Student: The target is a phospholipase D-like domain-containing protein from Gammaproteobacteria: MTTRRIFKSRTSRQAEIQDVLCGLLTAEVIRPSSTLWLVSPWVTDLDLLDNRAGNFDFLEPAWGRRKVQITEMLTRMLVNGGHLKLVTNCDAHNARFLRHLHQRAEAYGVCERLSVLQKEKLHTKGILGEHYYLHGSMNLTLGGVEINDEQINLSIDRQSIAEAMLTFRKHYSAIDDNSGGEQ

The starting minibinder is: GLDVLLVLLSEKNGKKSIYAFFDDNPDYTLEDVKDYEIVSAKRLYSEQEDEGEVFYIMILKKR

Modelled complex:
């Protein structure tokens, strides 16, 4: 199988990034990756999935007819058996997202599936699931970086995914030191 | 199969390619998704449009 990039954005429009992210997180809710890596310097708990018309009631009826936030979708992924490895920088901007995510995961008893690492400098960034790697030539910011020419790439070939997995494990190995301990 | 699929659909020169995010063998045909209805379809604007390739990210639900 040849290496393939399926999508490379023309510009990093917030709406396009949100549409891609919404699709990928929907997939994670339905069939979670065994480990989802989310590596971004800044994170914001955006309203991401628009369920005001009820088109997504089948994902989680308890969400209701409203927009659904990123941490709600991530928490549902954790409840459904997925594991999240989240890496951000140390900026205070991230505190609200991290608090929301921790509080939701705690309410459902799934904190053991959530690992968080904060570092001053992030090298390799992106969203890495079992079957895809979303990355870019610029910082991928979940907080909706407004004014930039970011390009994003969605890679689906197994070799690129495997290489990214090894790179993330190497660069962010400290995240395993913060786990709930050995069992 | 699955009740719900996430797919990336691309079209170039009249030919459609479908990538199913849930599957280890992700290259789907139109026949593989024949019995699904579209729940969401969003066009993604990409550099590949300069070469005539159009992308959609889609959520499909089995009828």
């Amino acid at each position: 199988m040849t290496t393939r990039r399926i999508f490379k954005s023309r510009t990093s429009r917030q709406a396009e990034i949100q549409d891609v992210l919404c699709g990928l997180l929907t997939a994670e809710v339905i069939r979670p990756s065994s480990t989802l890596w989310l590596v971004s310097p800044w994170v914001t708990d955006l309203d991401l999935l628009d369920n005001r018309a009820g088109n997504f009631d089948f994902l989680e009826p308890a969400w209701g007819r409203r927009k659904v936030q990123i941490t709600e979708m991530l928490t549902r992924m954790l409840v459904n058996g997925g594991h999240l490895k989240l890496v951000t920088n140390c900026d205070a901007h991230n505190a609200r997202f991290l608090r929301h995510l921790h509080q939701r995961a705690e309410a459902y008893g799934v904190c053991e599936r959530l690992s968080v690492l904060q570092k001053e400098k992030l090298h390799t960034k992106g969203i890495l699931g079992e079957h895809y790697y979303l990355h870019g030539s610029m910082n991928l910011t979940l907080g909706g970086v407004e004014i930039n020419d970011e390009q994003i790439n969605l890679s689906i070939d197994r070799q690129s995914i495997a290489e990214a997995m090894l790179t993330f494990r190497k660069h962010y190995s400290a995240i395993d030191d913060n786990s709930g301990g050995e069992q | 199969g699955l009740d719900v699929l996430l797919v990336l659909l691309s079209e170039k020169n009249g030919k459609k390619s479908i990538y199913a995010f849930f599957d280890d063998n992700p290259d789907y045909t139109l026949e593989d998704v024949k019995d699904y209805e579209i729940v969401s379809a969003k066009r993604l604007y990409s550099e590949q449009e300069d070469e005539g390739e159009v992308f959609y990210i889609m959520i499909l639900k089995k009828r």

Tutor: Every structure and outcome here is a computed prediction, with no experiment to confirm it.

Student: What do Y19S and D24A do to the binder?

Tutor: This variant ranks far worse. In the parent sequence, Tyr19 hydrogen-bonds to the backbone of target His131 and rests against Ile156, while binder Asp24 only grazes the target. Serine lacks that ring and reach, which may explain the loss, but the variant cannot be placed reliably and neither edit is tested alone.

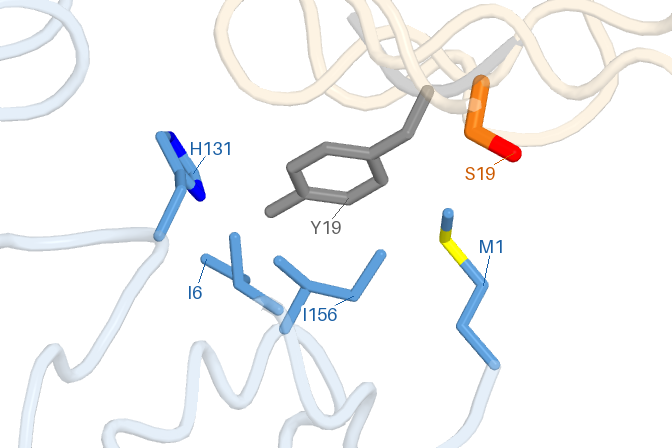
Y19S near target Met1, Ile6, His131 and Ile156, with the old side chain gray, the new one orange and target residues blue. Throughout, dashed lines are the polar contacts of just the one model drawn; the text counts only contacts that most of the models share.

Student: How about L6Q with Y45V?

Tutor: A large predicted loss, with no dependable binding pose. Binder Leu6 normally covers Gly23, Leu24 and Ala27 on a target helix, and binder Tyr45 lies against target Glu16. Polar glutamine may suit that nonpolar helix patch poorly, though losing the tyrosine could also contribute.

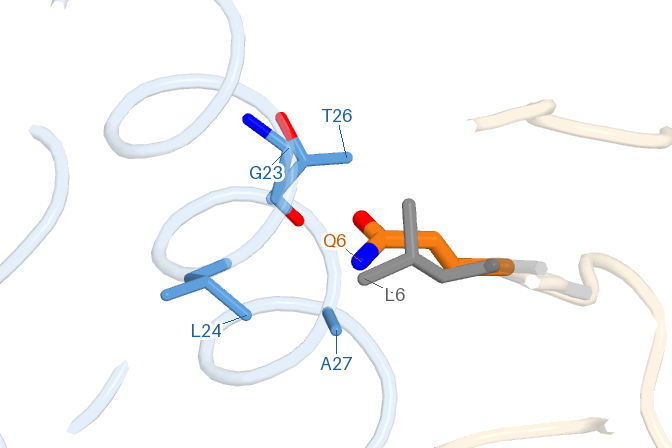
L6Q beside target Gly23, Leu24, Thr26 and Ala27.

Student: And Q48R with I57F?

Tutor: It ranks about the same, so the parent sequence stays. Binder position 48 remains peripheral. Where Ile57 only brushes the target, Phe57 settles against its Val20, Gly23, Leu24 and Leu154, but the added nonpolar contact brings no evident net benefit.

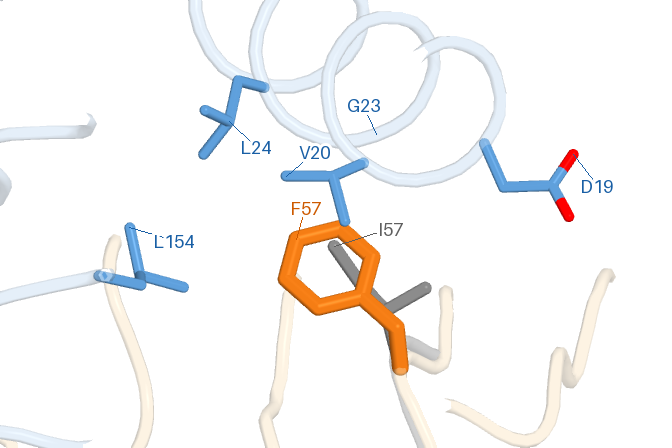
I57F among target Asp19, Val20, Gly23, Leu24 and Leu154.

Student: What happens with V4L and F21W?

Tutor: That variant is expected to be a weaker binder. In the parent sequence, Val4 on the first strand meets target Ile30 and Phe58, and the binder's loop residue Phe21 sits against target Leu24, Tyr132 and Leu154. Both replacements are hydrophobic but larger, so crowding is plausible, although the new pose is too uncertain to show it.

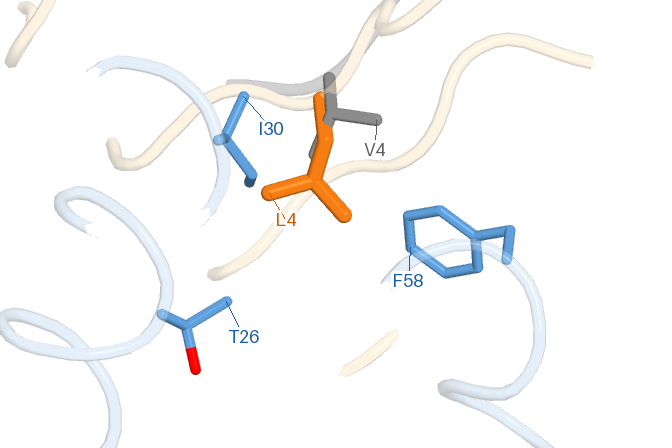
V4L with target Thr26, Ile30 and Phe58.

Student: What about L6F and S46Y?

Tutor: The pair ranks worse, again without a trustworthy pose. A rigid phenylalanine may be too bulky where binder Leu6 faces target Gly23, Leu24 and Ala27. Binder Ser46 only skims target Phe7, but a tyrosine there could share the blame.

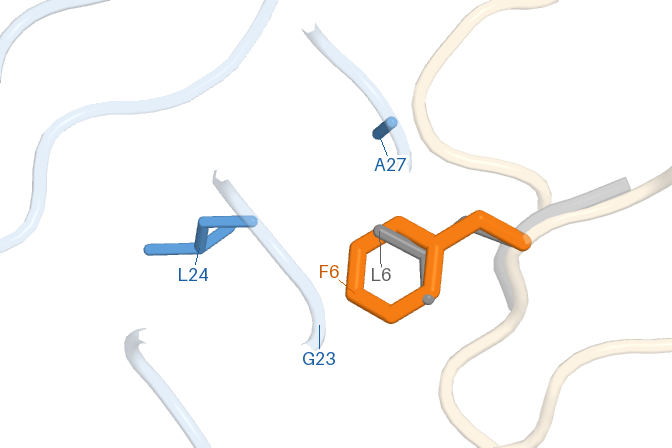
L6F facing target Gly23, Leu24 and Ala27.

Student: And L6A with Y45R?

Tutor: This ranks better and becomes the parent sequence. Binder Ala6 keeps only target Ala27, and binder Arg45 gives up the tyrosine's contacts with target Glu16. Binder Phe22 takes over target Leu24 and Tyr132 from its neighbor Phe21, while binder Tyr19 loses its hydrogen bond and meets target Arg4. Less bulk at position 6 may let the binder settle differently, but the two edits cannot be separated.

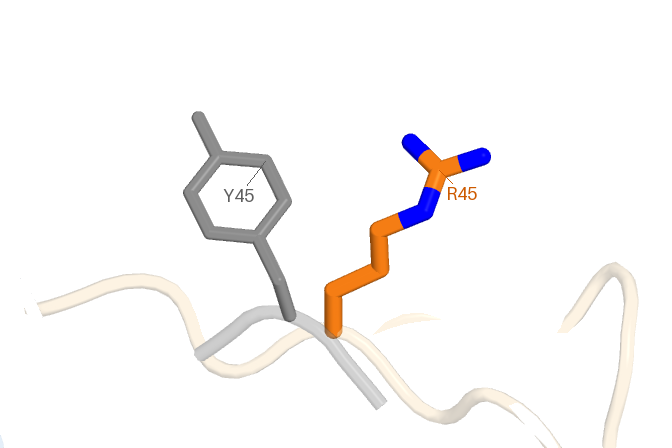
Y45R, with the old binder laid onto the new pose and no target residue near enough to draw.

Student: What does V4A do alone?

Tutor: It gives a large predicted gain and is carried forward. Binder Ala4 still touches target Ile30 and Phe58, as valine does. Meanwhile binder Phe21 reclaims target Leu24 and Tyr132 and adds Ala27. The smaller side chain probably lets the strand lie more comfortably against the target, helping the aromatic ring to seat.

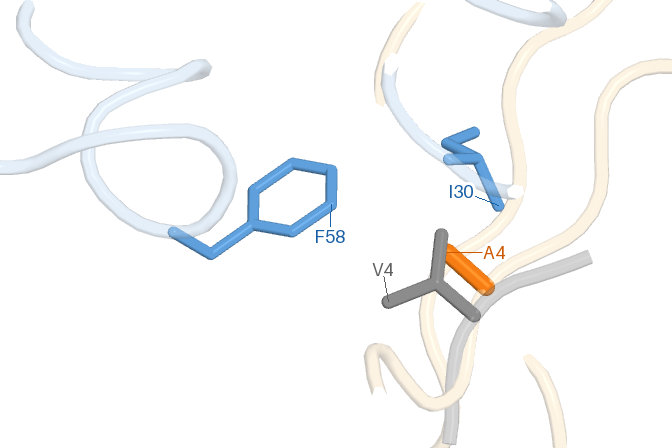
V4A against target Ile30 and Phe58.

Student: How do L5F and I57W fare?

Tutor: The variant is predicted to bind more weakly and is set aside. Binder position 5 hardly reaches the target either way. Trp57, on the fourth strand, trades isoleucine's contact with target Val20 for Leu24 and hydrogen-bonds to the target's Gly23 backbone. Binder Phe21 loses target Leu24 and Ala27, suggesting that the big indole competes with it for space.

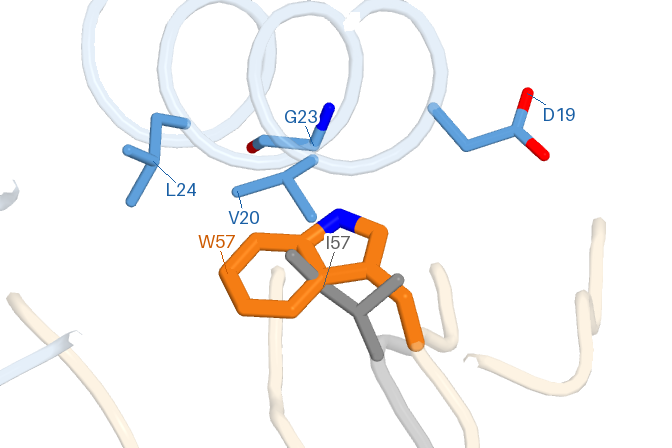
I57W beside target Asp19, Val20, Gly23 and Leu24.

Student: What about A6V with F22N?

Tutor: It ranks far better, and both edits join the parent sequence. Binder Val6 spans target Gly23, Thr26 and Ala27, where alanine reaches only the last. Binder Asn22 touches target Ala27 in place of phenylalanine's contacts with Ile30 and Arg31, and binder Asp24 gains a salt bridge to that arginine, despite nearing target Glu130. Valine may fill the space without crowding while asparagine frees the arginine, though neither edit can claim the gain alone.

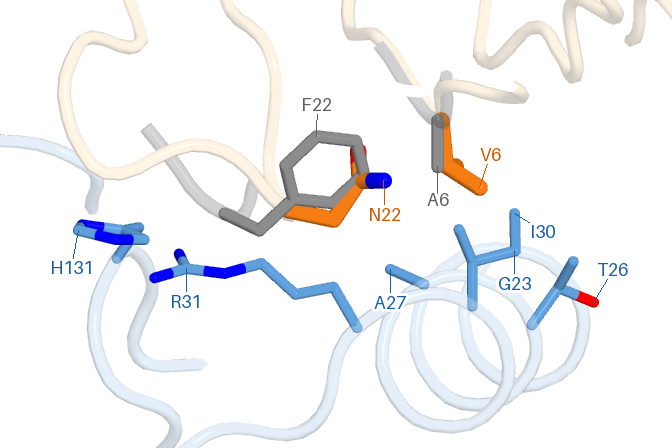
A6V and F22N with target Gly23, Thr26, Ala27, Ile30, Arg31 and His131.

Student: And R45Q?

Tutor: The ranking is essentially unchanged, so arginine stays. Binder Arg45 forms a salt bridge with target Glu16 but also sits near the positive target Arg13. Gln45 instead bonds to Glu16 through its own backbone. Losing an attraction and a repulsion together may roughly cancel out.

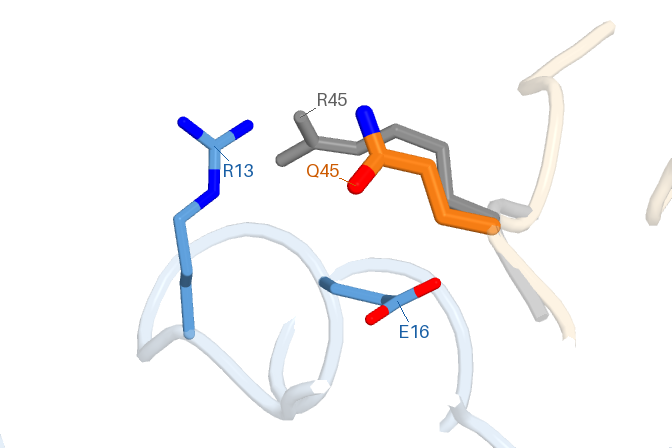
R45Q near target Arg13 and Glu16.

Student: What comes of L2Y with I59H?

Tutor: Neither a predicted gain nor a loss, and neither edit is kept. Binder Tyr2 leans on target Arg31, which leucine scarcely reaches. Binder His59 retains isoleucine's contacts with target Thr26 and Phe56 and adds Cys22, so this site seems to tolerate a more polar ring.

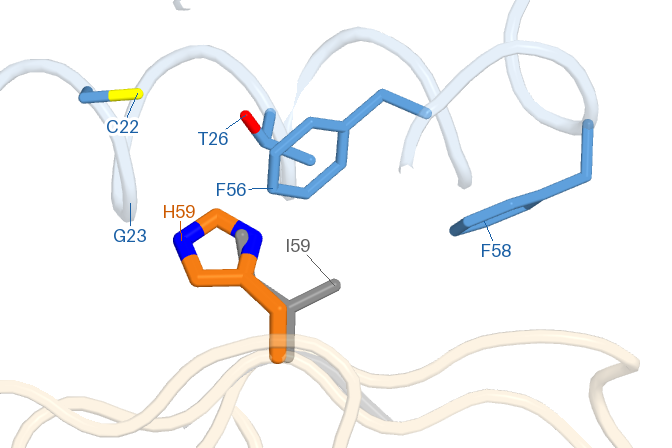
I59H among target Cys22, Gly23, Thr26, Phe56 and Phe58.

Student: How does R45A compare?

Tutor: It ranks level with the parent sequence, which stands. The salt bridge to target Glu16 and the closeness to target Arg13 both go, while the backbone of binder Ala45 hydrogen-bonds to that glutamate. Such a bond needs no long side chain, which may be why alanine suffices.

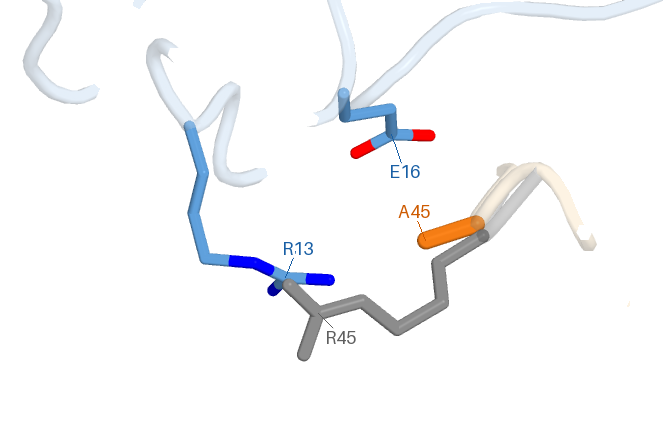
R45A with target Arg13 and Glu16.

Student: What about D23W and D27W?

Tutor: Predicted binding is about the same, and the aspartates stay. Binder position 23 swaps a backbone hydrogen bond to target His131 for packing against Arg31. Position 27 swaps a salt bridge with target Arg4 for contact with Met1 and Ile156. Binder Asn22 also gains hydrogen bonds to target Glu28 and Arg31, so the new interactions may simply offset the old.

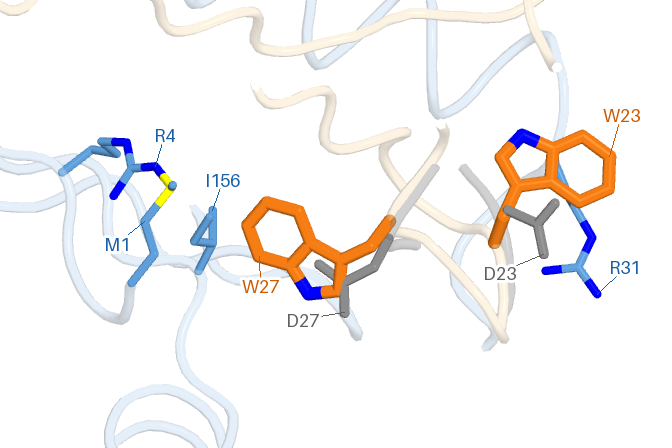
D23W and D27W near target Met1, Arg4, Arg31 and Ile156.

Student: And Y19F with R45N?

Tutor: This variant ranks much like the parent sequence and does not replace it. Without the hydroxyl, binder Phe19 loses the hydrogen bonds to the backbones of target His131 and Ile156 but still lies against both, hinting that the ring matters more. Binder Asn45 hardly meets target Glu16, though binder Ser46 now hydrogen-bonds to it and may compensate.

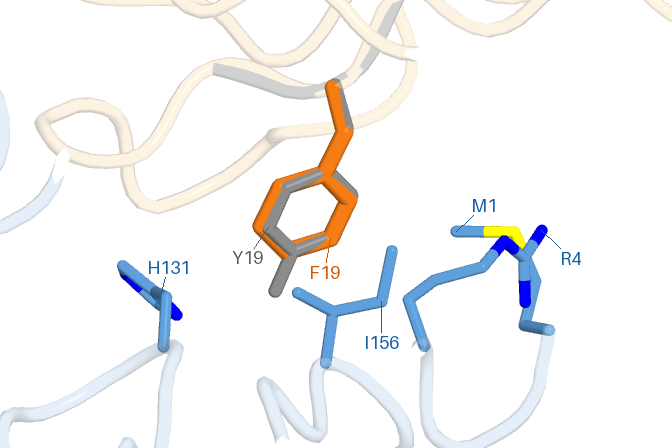
Y19F beside target Met1, Arg4, His131 and Ile156.

Student: What do R45S and E47D do?

Tutor: They make no appreciable difference to the ranking and are not retained. Binder Ser45 replaces the salt bridge to target Glu16 with hydrogen bonds. The shorter Asp47 meets target Arg5 and Phe7 instead of Lys8 and Arg10, so this target loop appears to accept more than one arrangement.

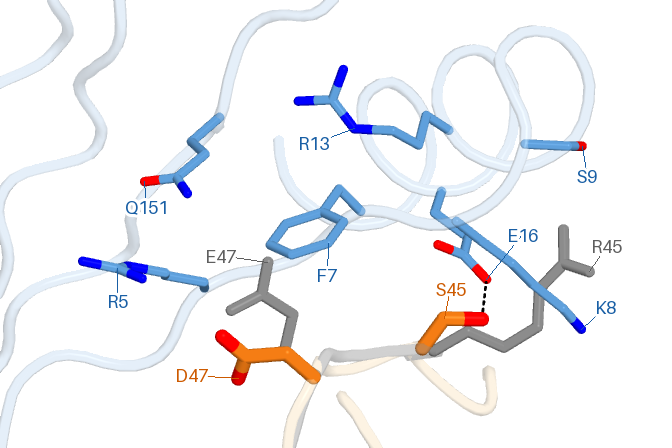
R45S and E47D with target residues including Arg5, Phe7, Lys8, Arg13 and Glu16.

Student: How about E47W with Q48L?

Tutor: The variant is expected to bind about as tightly, leaving the parent sequence in place. Binder Trp47 spreads over target Phe7, Lys8, Ser9, Val20 and Ile152, hydrogen-bonding to the backbone of Phe7 rather than Lys8. Binder Leu48 loses glutamine's bond to the target's Ile6 backbone, and binder Arg45 loses its salt bridge. Those losses may balance the broader packing.

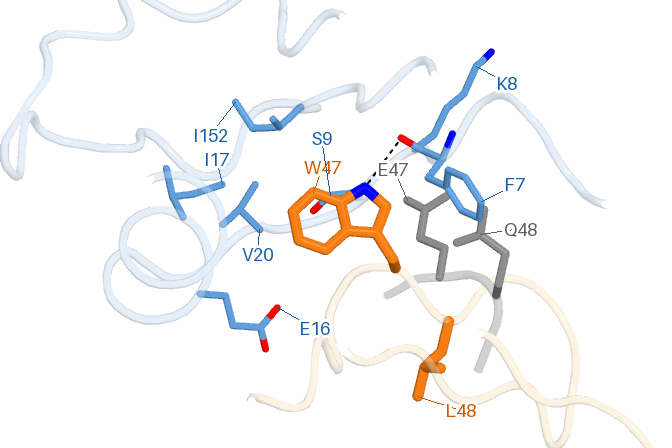
E47W and Q48L, with the old binder laid onto the new pose, near target residues including Phe7, Lys8, Ser9, Val20 and Ile152.

Student: Which design ranks best overall?

Tutor: The one carrying V4A, A6V (originally leucine), F22N and Y45R. It ranks far better than the start, and its interface is predicted with confidence: GLDALVVLLSEKNGKKSIYAFNDDNPDYTLEDVKDYEIVSAKRLRSEQEDEGEVFYIMILKKR

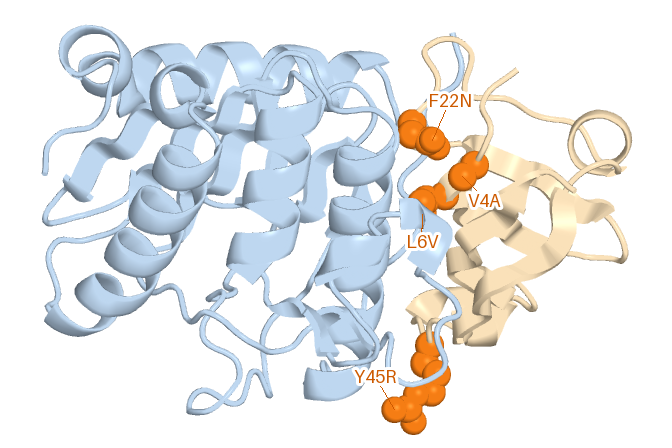
The final complex, with the target pale blue, the binder pale orange and side chains that differ from the start as orange spheres.

Student: So what does this target want from a binder?

Tutor: The predictions favor compact nonpolar side chains on the binder's first strand. Alanine at position 4, against target Ile30 and Phe58, has the clearest support. Valine at 6, against target Gly23, Thr26 and Ala27, is favored together with asparagine at 22, a pairing that comes with a salt bridge from binder Asp24 to target Arg31.

The best model also keeps binder Phe21 against target Leu24, Tyr132 and Leu154, and an aromatic ring at 19 against target His131 and Ile156. Binder Val39 and Ile59 cover target Phe56. Position 45 accepts several small or polar residues in this design, and the substitutions at 47 and 48 change little.

Variants with more bulk at 4 and 21, glutamine or phenylalanine at 6, serine at 19 or tryptophan at 57 all rank worse, so the predictions argue against them, though each warning comes from paired edits. Large aromatics elsewhere add contacts without a predicted gain, suggesting that a close, uncrowded fit matters more.